Side chains at the interface of a minibinder and a flavodoxin domain

The starting design is an 80-residue minibinder set against a flavodoxin domain-containing protein from Eggerthia catenaformis. Every structure and outcome here is computed, with binding judged from modelled interfaces rather than measured.

Target sequence: MNIAVVCSSKNKLTLQLADELARYGKTHVIEINEYDFNQKTDLLILGFSSLPQEKKIIKSFISKLSRAHVSNFALFSTYHMNDRRMQDIISYAIKKDLPLMREQCCCKLPLFSKKLPDDIKQLSRCYIDDMITICEHYY

Starting binder: MANEPLTKKSRKKLYRIFLEILEKAGAKNPKKIAKKVLKKASPDGPLYYNVMQYARLIMVRKYGVSPELPAAVYFADNYA

Modelled complex:
Amino acid sequence: MNIAVVCSSKNKLTLQLADELARYGKTHVIEINEYDFNQKTDLLILGFSSLPQEKKIIKSFISKLSRAHVSNFALFSTYHMNDRRMQDIISYAIKKDLPLMREQCCCKLPLFSKKLPDDIKQLSRCYIDDMITICEHYY
Amino acid sequence: MANEPLTKKSRKKLYRIFLEILEKAGAKNPKKIAKKVLKKASPDGPLYYNVMQYARLIMVRKYGVSPELPAAVYFADNYA
């Protein structure tokens, strides 16, 4: 199974979370501007934070995706107060008729933490394991 | 509907799932523990799947539940 982990964020903790997912998916984080839209991807995981500048970047990226080259589309997010970004992006992906997975990884971060908490690392590992299991055994 | 915000209905479903996991794990007070897990895993406005994920972590770390059991119950309930 070809897994791609793409991250739109320059936020340090969000990138650390993307690295955690990518490592357990036996791949590496792809910067959002470096993703190859011409290659087929079995599971594409897009990660983002709530930073305002990411909104347009995320939506532009999603607008270029299609079922022709992405079999399964999954999302993870980081946030401090609320995860409205995730709900907006889910709605947009549905509008674009993308093969959006039913599950998202929504990770609430401490306001002033400089390190990714161990609990959040464990949640991300469980998430990638669940997504792989669903793609291989239930789809 | 896959990862909806918590509602009264979805909280009851999560309670039943947690109870099933804890009963299968042989927990001594599964009803009491299921209530505590639901309360701890449902802080400010998380989505249904995310509450399940946090609950998995709590049950494994605090109550000695096997890591594979919550996943198996989730898949049986949502994909079987």

The binder's third and fourth helices lie against a target strand around Cys106, the loop holding Arg102 and Glu103, and a helix running through Leu123 and Asp130. Binder loops reach toward the target's Arg102, Cys106 and Lys108. Each design makes one swap in the parent, the best binder so far.

What happens with F75Q, in the binder's fourth helix? The modelled interface deteriorates sharply. Phe75 rests against the target's Asp130, Thr133, Ile134 and Tyr138, whereas the glutamine design has no reliable pose from which to read contacts. A polar amide is probably a poor substitute for a broad ring on this partly hydrophobic surface.

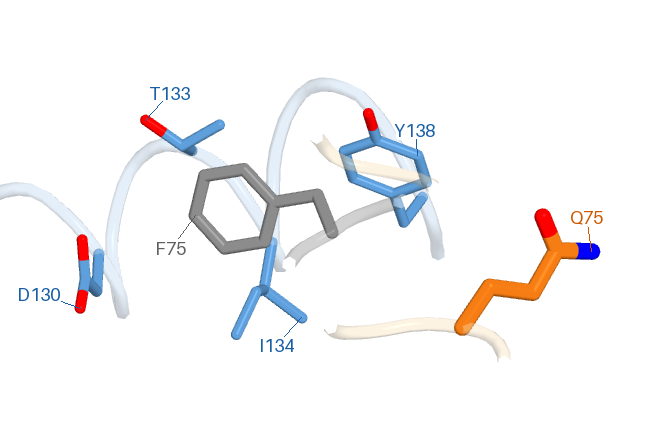
F75Q laid onto the parent's pose near target Asp130, Thr133, Ile134 and Tyr138, with the old side chain gray, the new one orange and target residues blue. Each close-up shows one of several predicted models, with close polar atoms joined by dashes; only those that persist from model to model count as bonds in the text.

How does D77Y fare, further along that helix? Predicted affinity is higher. Neither aspartate nor tyrosine touches the target consistently, though the binder's Asn3 now leans on the target's Arg102. Direct contacts do not explain the gain, which may reflect a change within the binder. This design becomes the parent.

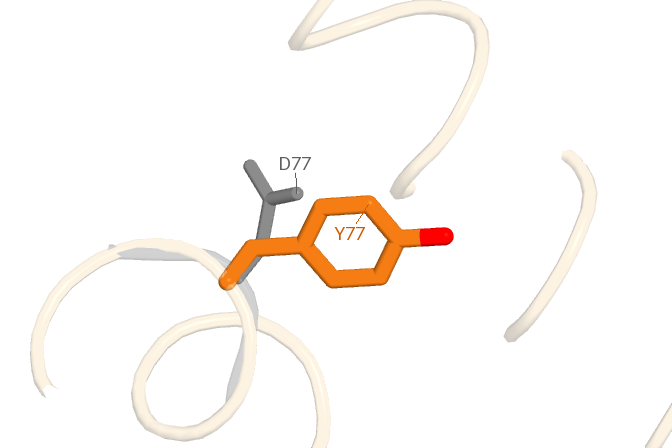
D77Y, with no target residue near enough to be drawn.

What does Y79Q do, near the end of the chain? It brings a large predicted loss. The binder's Tyr79 nestles among the target's Arg102, Glu103, Ile134, Tyr138 and Tyr139 and hydrogen-bonds to Glu103. Glutamine keeps only the contact with Tyr138, and the binder's Tyr74 also stops packing against Glu103. Tyrosine seems suited to bridging loop and helix, offering a ring to the nonpolar groups and a hydroxyl to the acid.

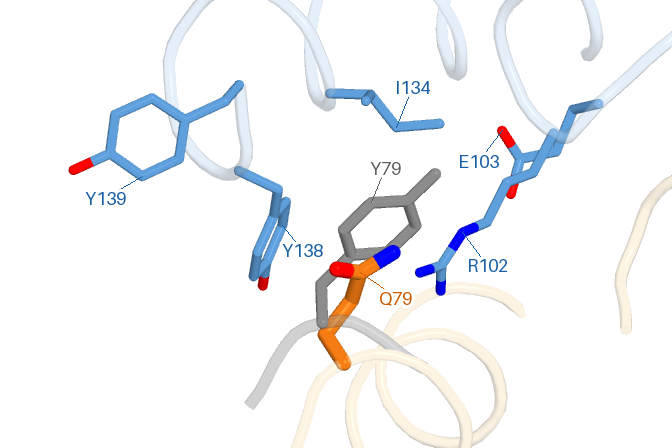
Y79Q with target Arg102, Glu103, Ile134, Tyr138 and Tyr139.

And Q53W, in the third helix? It is far inferior by the score. Gln53 lies against the target's Leu123 and hydrogen-bonds to its backbone. Tryptophan gives up that bond while touching Cys105, Leu123, Cys126 and Tyr127. Elsewhere, the binder's Asn3, Asn50 and Leu57 lose their packing on the target's Arg102, Cys106 and Leu123, respectively. The bulky ring may make its own contacts at its neighbours' expense.

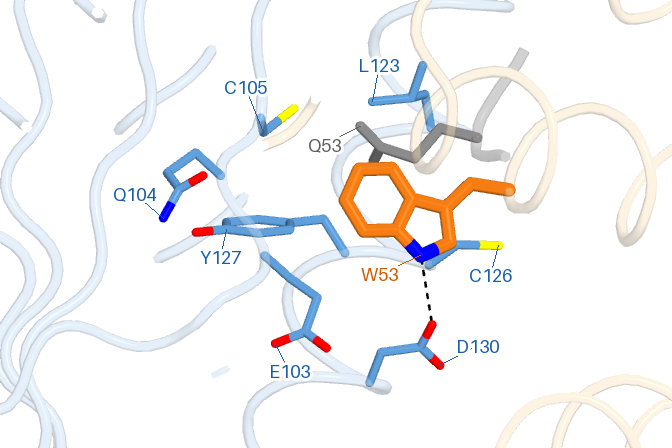
Q53W with target residues including Cys105, Leu123, Cys126 and Tyr127.

What about M52F, one position earlier? The modelled interface improves. Met52 has no consistent contact with the target, and phenylalanine only grazes the target's Asp130, too little to explain the result. The stiffer side chain might help the binder hold its shape. The parent now carries M52F+D77Y.

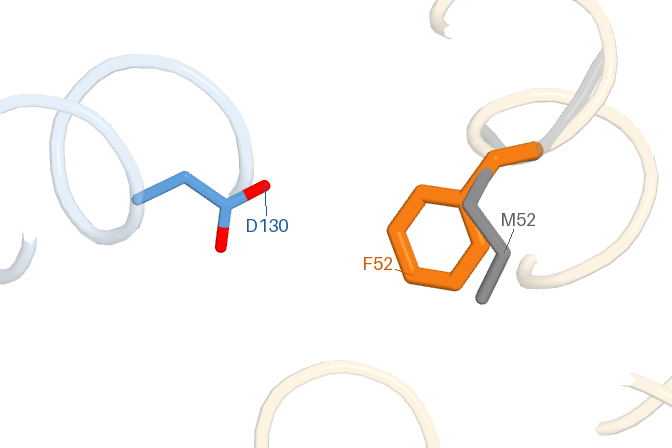
M52F beside target Asp130.

How does the third helix respond to R61K? Predicted affinity is about the same. Arg61 packs and forms a salt bridge with the target's Asp119, and hydrogen-bonds to Gln122. Lysine retains just the salt bridge, while the binder's Leu47 gains contact with the target's Cys106. Arginine's extra interactions appear to matter little, and the parent stands.

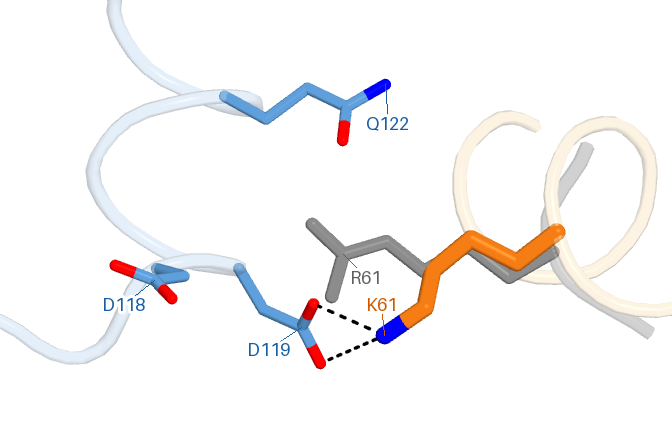
R61K with target Asp118, Asp119 and Gln122.

What comes of Q53Y? This swap is predicted to diminish binding greatly. In the current parent, Gln53 simply rests on the target's Leu123. Tyrosine adds contacts with Cys105 and Cys107, but the binder's Tyr54, Arg56 and Leu57 lose their packing on the target's Leu123, Cys126 and Gln122, respectively. As with tryptophan, a ring here seems to disturb how the helix sits.

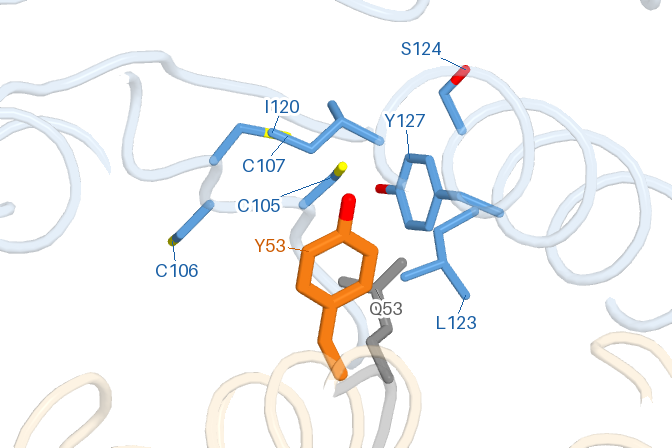
Q53Y with target residues including Cys105, Cys107 and Leu123.

Where does F75Y leave the design? It is level with the parent by the score and is not kept. Tyrosine preserves phenylalanine's packing on the target's Asp130, Thr133, Ile134 and Tyr138, and adds a hydrogen bond to Asp130. Set beside the glutamine result, this suggests that the ring is what counts. A new hydrogen bond can be worth little when it merely replaces bonds to water.

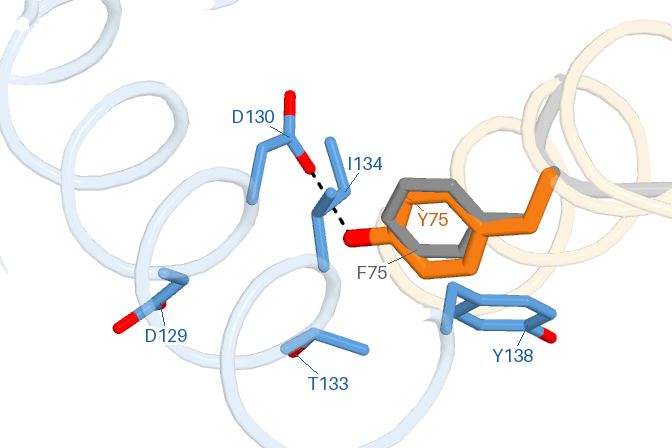
F75Y with target residues including Asp130, Thr133, Ile134 and Tyr138.

What is the effect of Y54K, in the third helix? Predicted binding hardly moves. Tyr54 hydrogen-bonds to the backbone of the target's Cys106 and Lys108 and touches Leu123, while lysine makes no lasting contact. The contacts do not explain this tolerance, a reminder that a well-connected residue can be replaceable. The parent keeps its tyrosine.

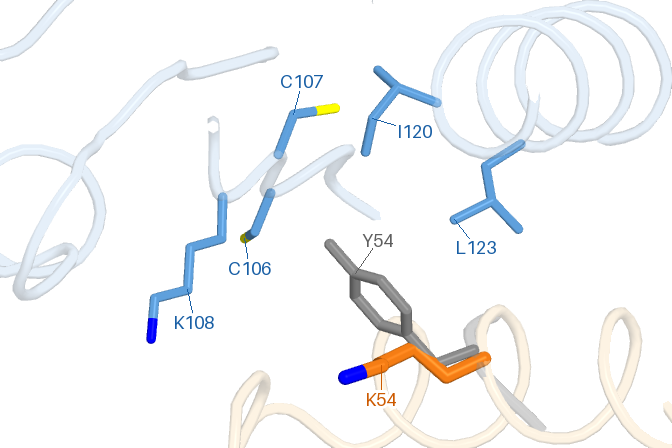
Y54K with target residues including Cys106, Lys108 and Leu123.

How about G45H, in the loop before the third helix? The modelled interface is no better or worse, so the swap is left behind. Gly45 brushes the target's Asp83, and histidine instead brushes the target's own Tyr79. The binder's Asp44 gains a backbone hydrogen bond with that tyrosine, while its Asn3 loses hydrogen bonds to the target's Met101 backbone and Gln104. These changes may offset one another.

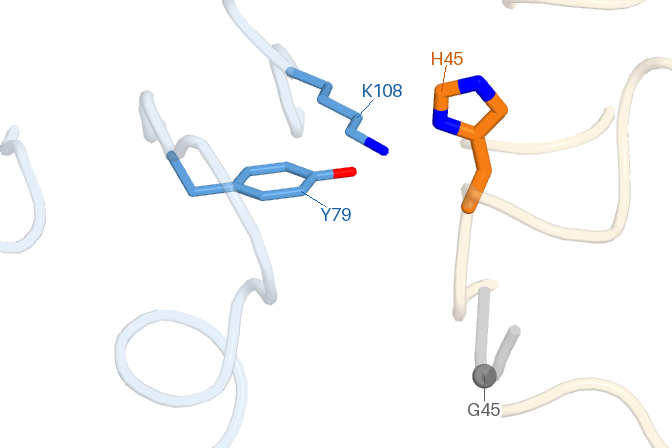
G45H near target Tyr79 and Lys108, with the old binder laid onto the new pose.

What follows from N3Y, near the start of the chain? Predicted affinity is essentially unchanged, and the parent stays. Asn3 touches the target's Ile90 and Arg102 and hydrogen-bonds to Gln104 and the Met101 backbone. Tyrosine lies on Ile90 and Ile94 instead. Around the target's Arg102, the binder's Ala2 and Tyr79 lose their packing, Glu4 gains a salt bridge, Asn78 gains a hydrogen bond, and Lys13 brings a like charge close. This end of the binder apparently has comparable ways to settle.

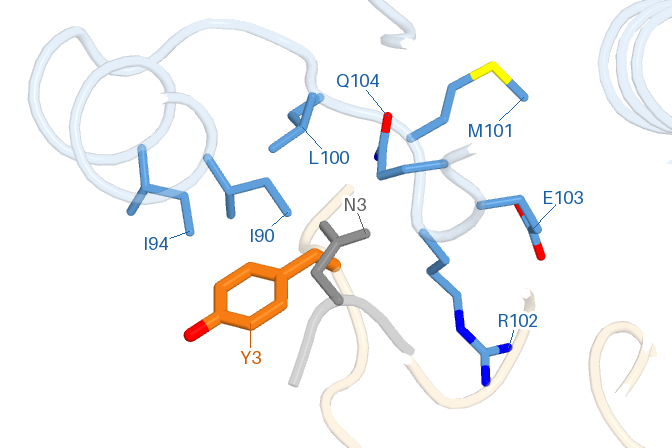
N3Y with target residues including Ile90, Ile94, Met101, Arg102 and Gln104.

What does Q53F give? The predicted loss is large. Phenylalanine keeps glutamine's contact with the target's Leu123 and adds Cys126, so the contacts alone do not account for it. With tryptophan, tyrosine and phenylalanine all faring alike, the likely lesson is that this spot between the target's strand and helix suits a slim, flexible, polar side chain better than a ring.

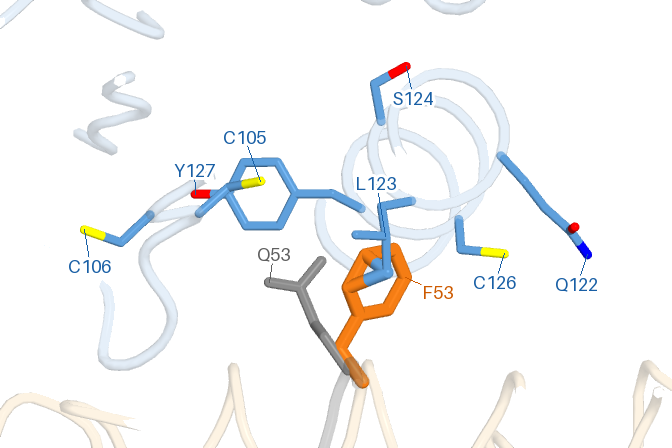
Q53F with target residues including Cys105, Leu123, Cys126 and Tyr127.

How does Y49K play out, early in the third helix? Predicted affinity is much lower. Tyr49 packs against the target's Glu103, Gln104 and Tyr127 and hydrogen-bonds to Asp130. Lysine instead forms a salt bridge with Asp83 and touches Cys106. The binder's Gln53 picks up a hydrogen bond to the target's Asp130, but its Arg61 loses the salt bridge to Asp119. The new charge pair seems a poor trade for a ring linking the target's loop and helix.

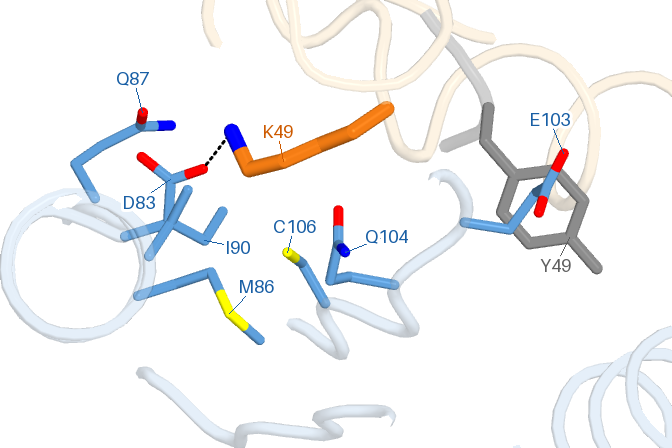
Y49K with target residues including Asp83, Glu103, Gln104 and Cys106.

And its neighbour, N50F? The modelled interface deteriorates. Asn50 touches the target's Cys106 and hydrogen-bonds to the Gln104 backbone, and phenylalanine keeps only the Cys106 contact. The binder's Asn3 also loses its bond to the target's Met101 backbone and its packing on Arg102, while Tyr54 loses its bond to the Lys108 backbone. Exposed backbone along this edge probably favors a small amide over a ring that cannot supply the same bond.

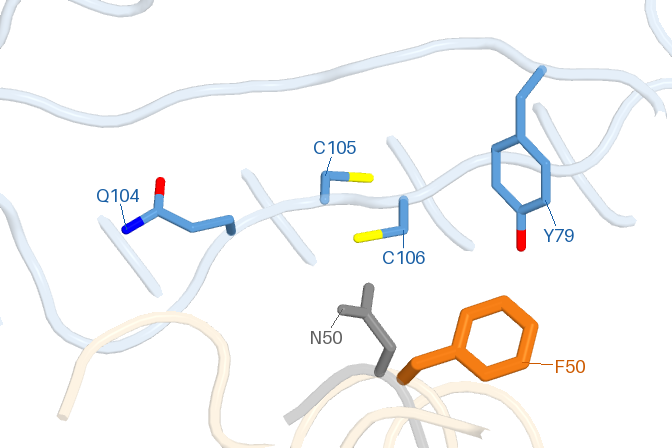
N50F with the target's Tyr79, Gln104, Cys105 and Cys106.

What does Y74H bring to the fourth helix? It is predicted to diminish binding. Tyr74 both packs against and hydrogen-bonds to the target's Glu103. Histidine keeps a hydrogen bond but not the packing, which suggests that the larger ring's surface contributes beyond the polar link.

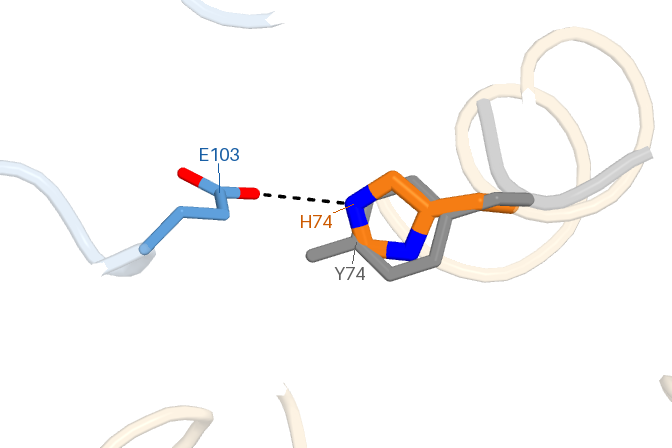
Y74H beside target Glu103.

How does R61N compare? It shows neither a predicted gain nor a loss, and is not adopted. Asparagine retains arginine's hydrogen bond to the target's Gln122 but gives up the packing and salt bridge with Asp119. Since lysine keeps the salt bridge instead and fares the same, neither interaction looks essential by itself.

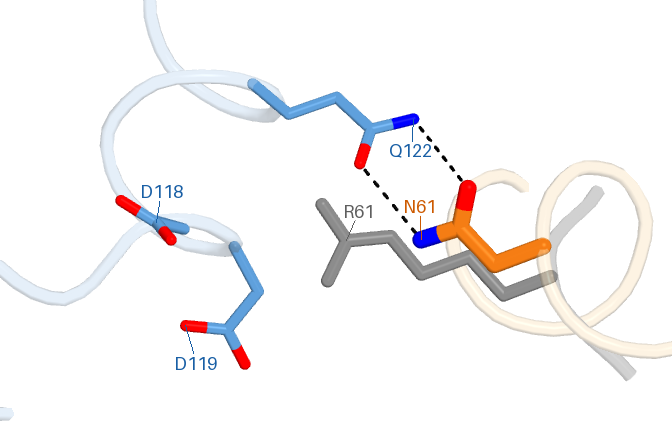
R61N with target Asp118, Asp119 and Gln122.

What happens with G45L? The design ties with the parent by the score and does not replace it. Where glycine only skims the target's Asp83, leucine packs on Asp83 and Cys106. However, the binder's Ala2 and Asn3 lose their packing on the target's Arg102, and Asn3 loses its bond to the Met101 backbone. As with histidine, the loop seems to have room for a side chain without profiting overall.

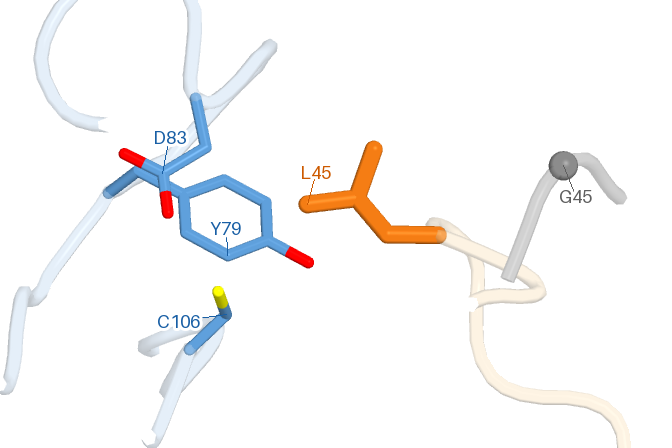
G45L near the target's Tyr79, Asp83 and Cys106, with the old binder laid onto the new pose.

The best design overall is M52F+D77Y, which is far superior to the start by the score and has a confidently modelled interface.

Final binder: MANEPLTKKSRKKLYRIFLEILEKAGAKNPKKIAKKVLKKASPDGPLYYNVFQYARLIMVRKYGVSPELPAAVYFAYNYA

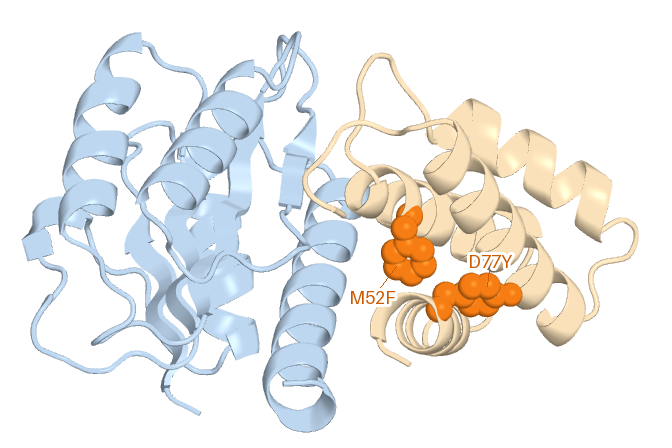
The final complex, with the target pale blue, the binder pale orange and the side chains that differ from the start shown as orange spheres.

What, then, does this target want? The predictions favor aromatic binder residues across its loop and helix: Tyr49 reaching Glu103, Tyr127 and Asp130; Tyr74 against Glu103; phenylalanine or tyrosine at 75 over Ile134 and Tyr138; and Tyr79 between Glu103 and Tyr138. They favor modest amides nearer the strand, with Asn50 bonding to the target's Gln104 backbone and Gln53 beside its Leu123. The binder's Arg56 pairs with the target's Asp130 and Leu57 rests near Leu123, though neither is tested by a swap.

Binder positions 3, 45, 54 and 61 tolerate the replacements tried, while the predicted gains come from Phe52 and Tyr77, which have little or no direct contact with the target. The predictions argue against rings at 53, phenylalanine at 50, lysine at 49, histidine at 74, and glutamine at 75 or 79.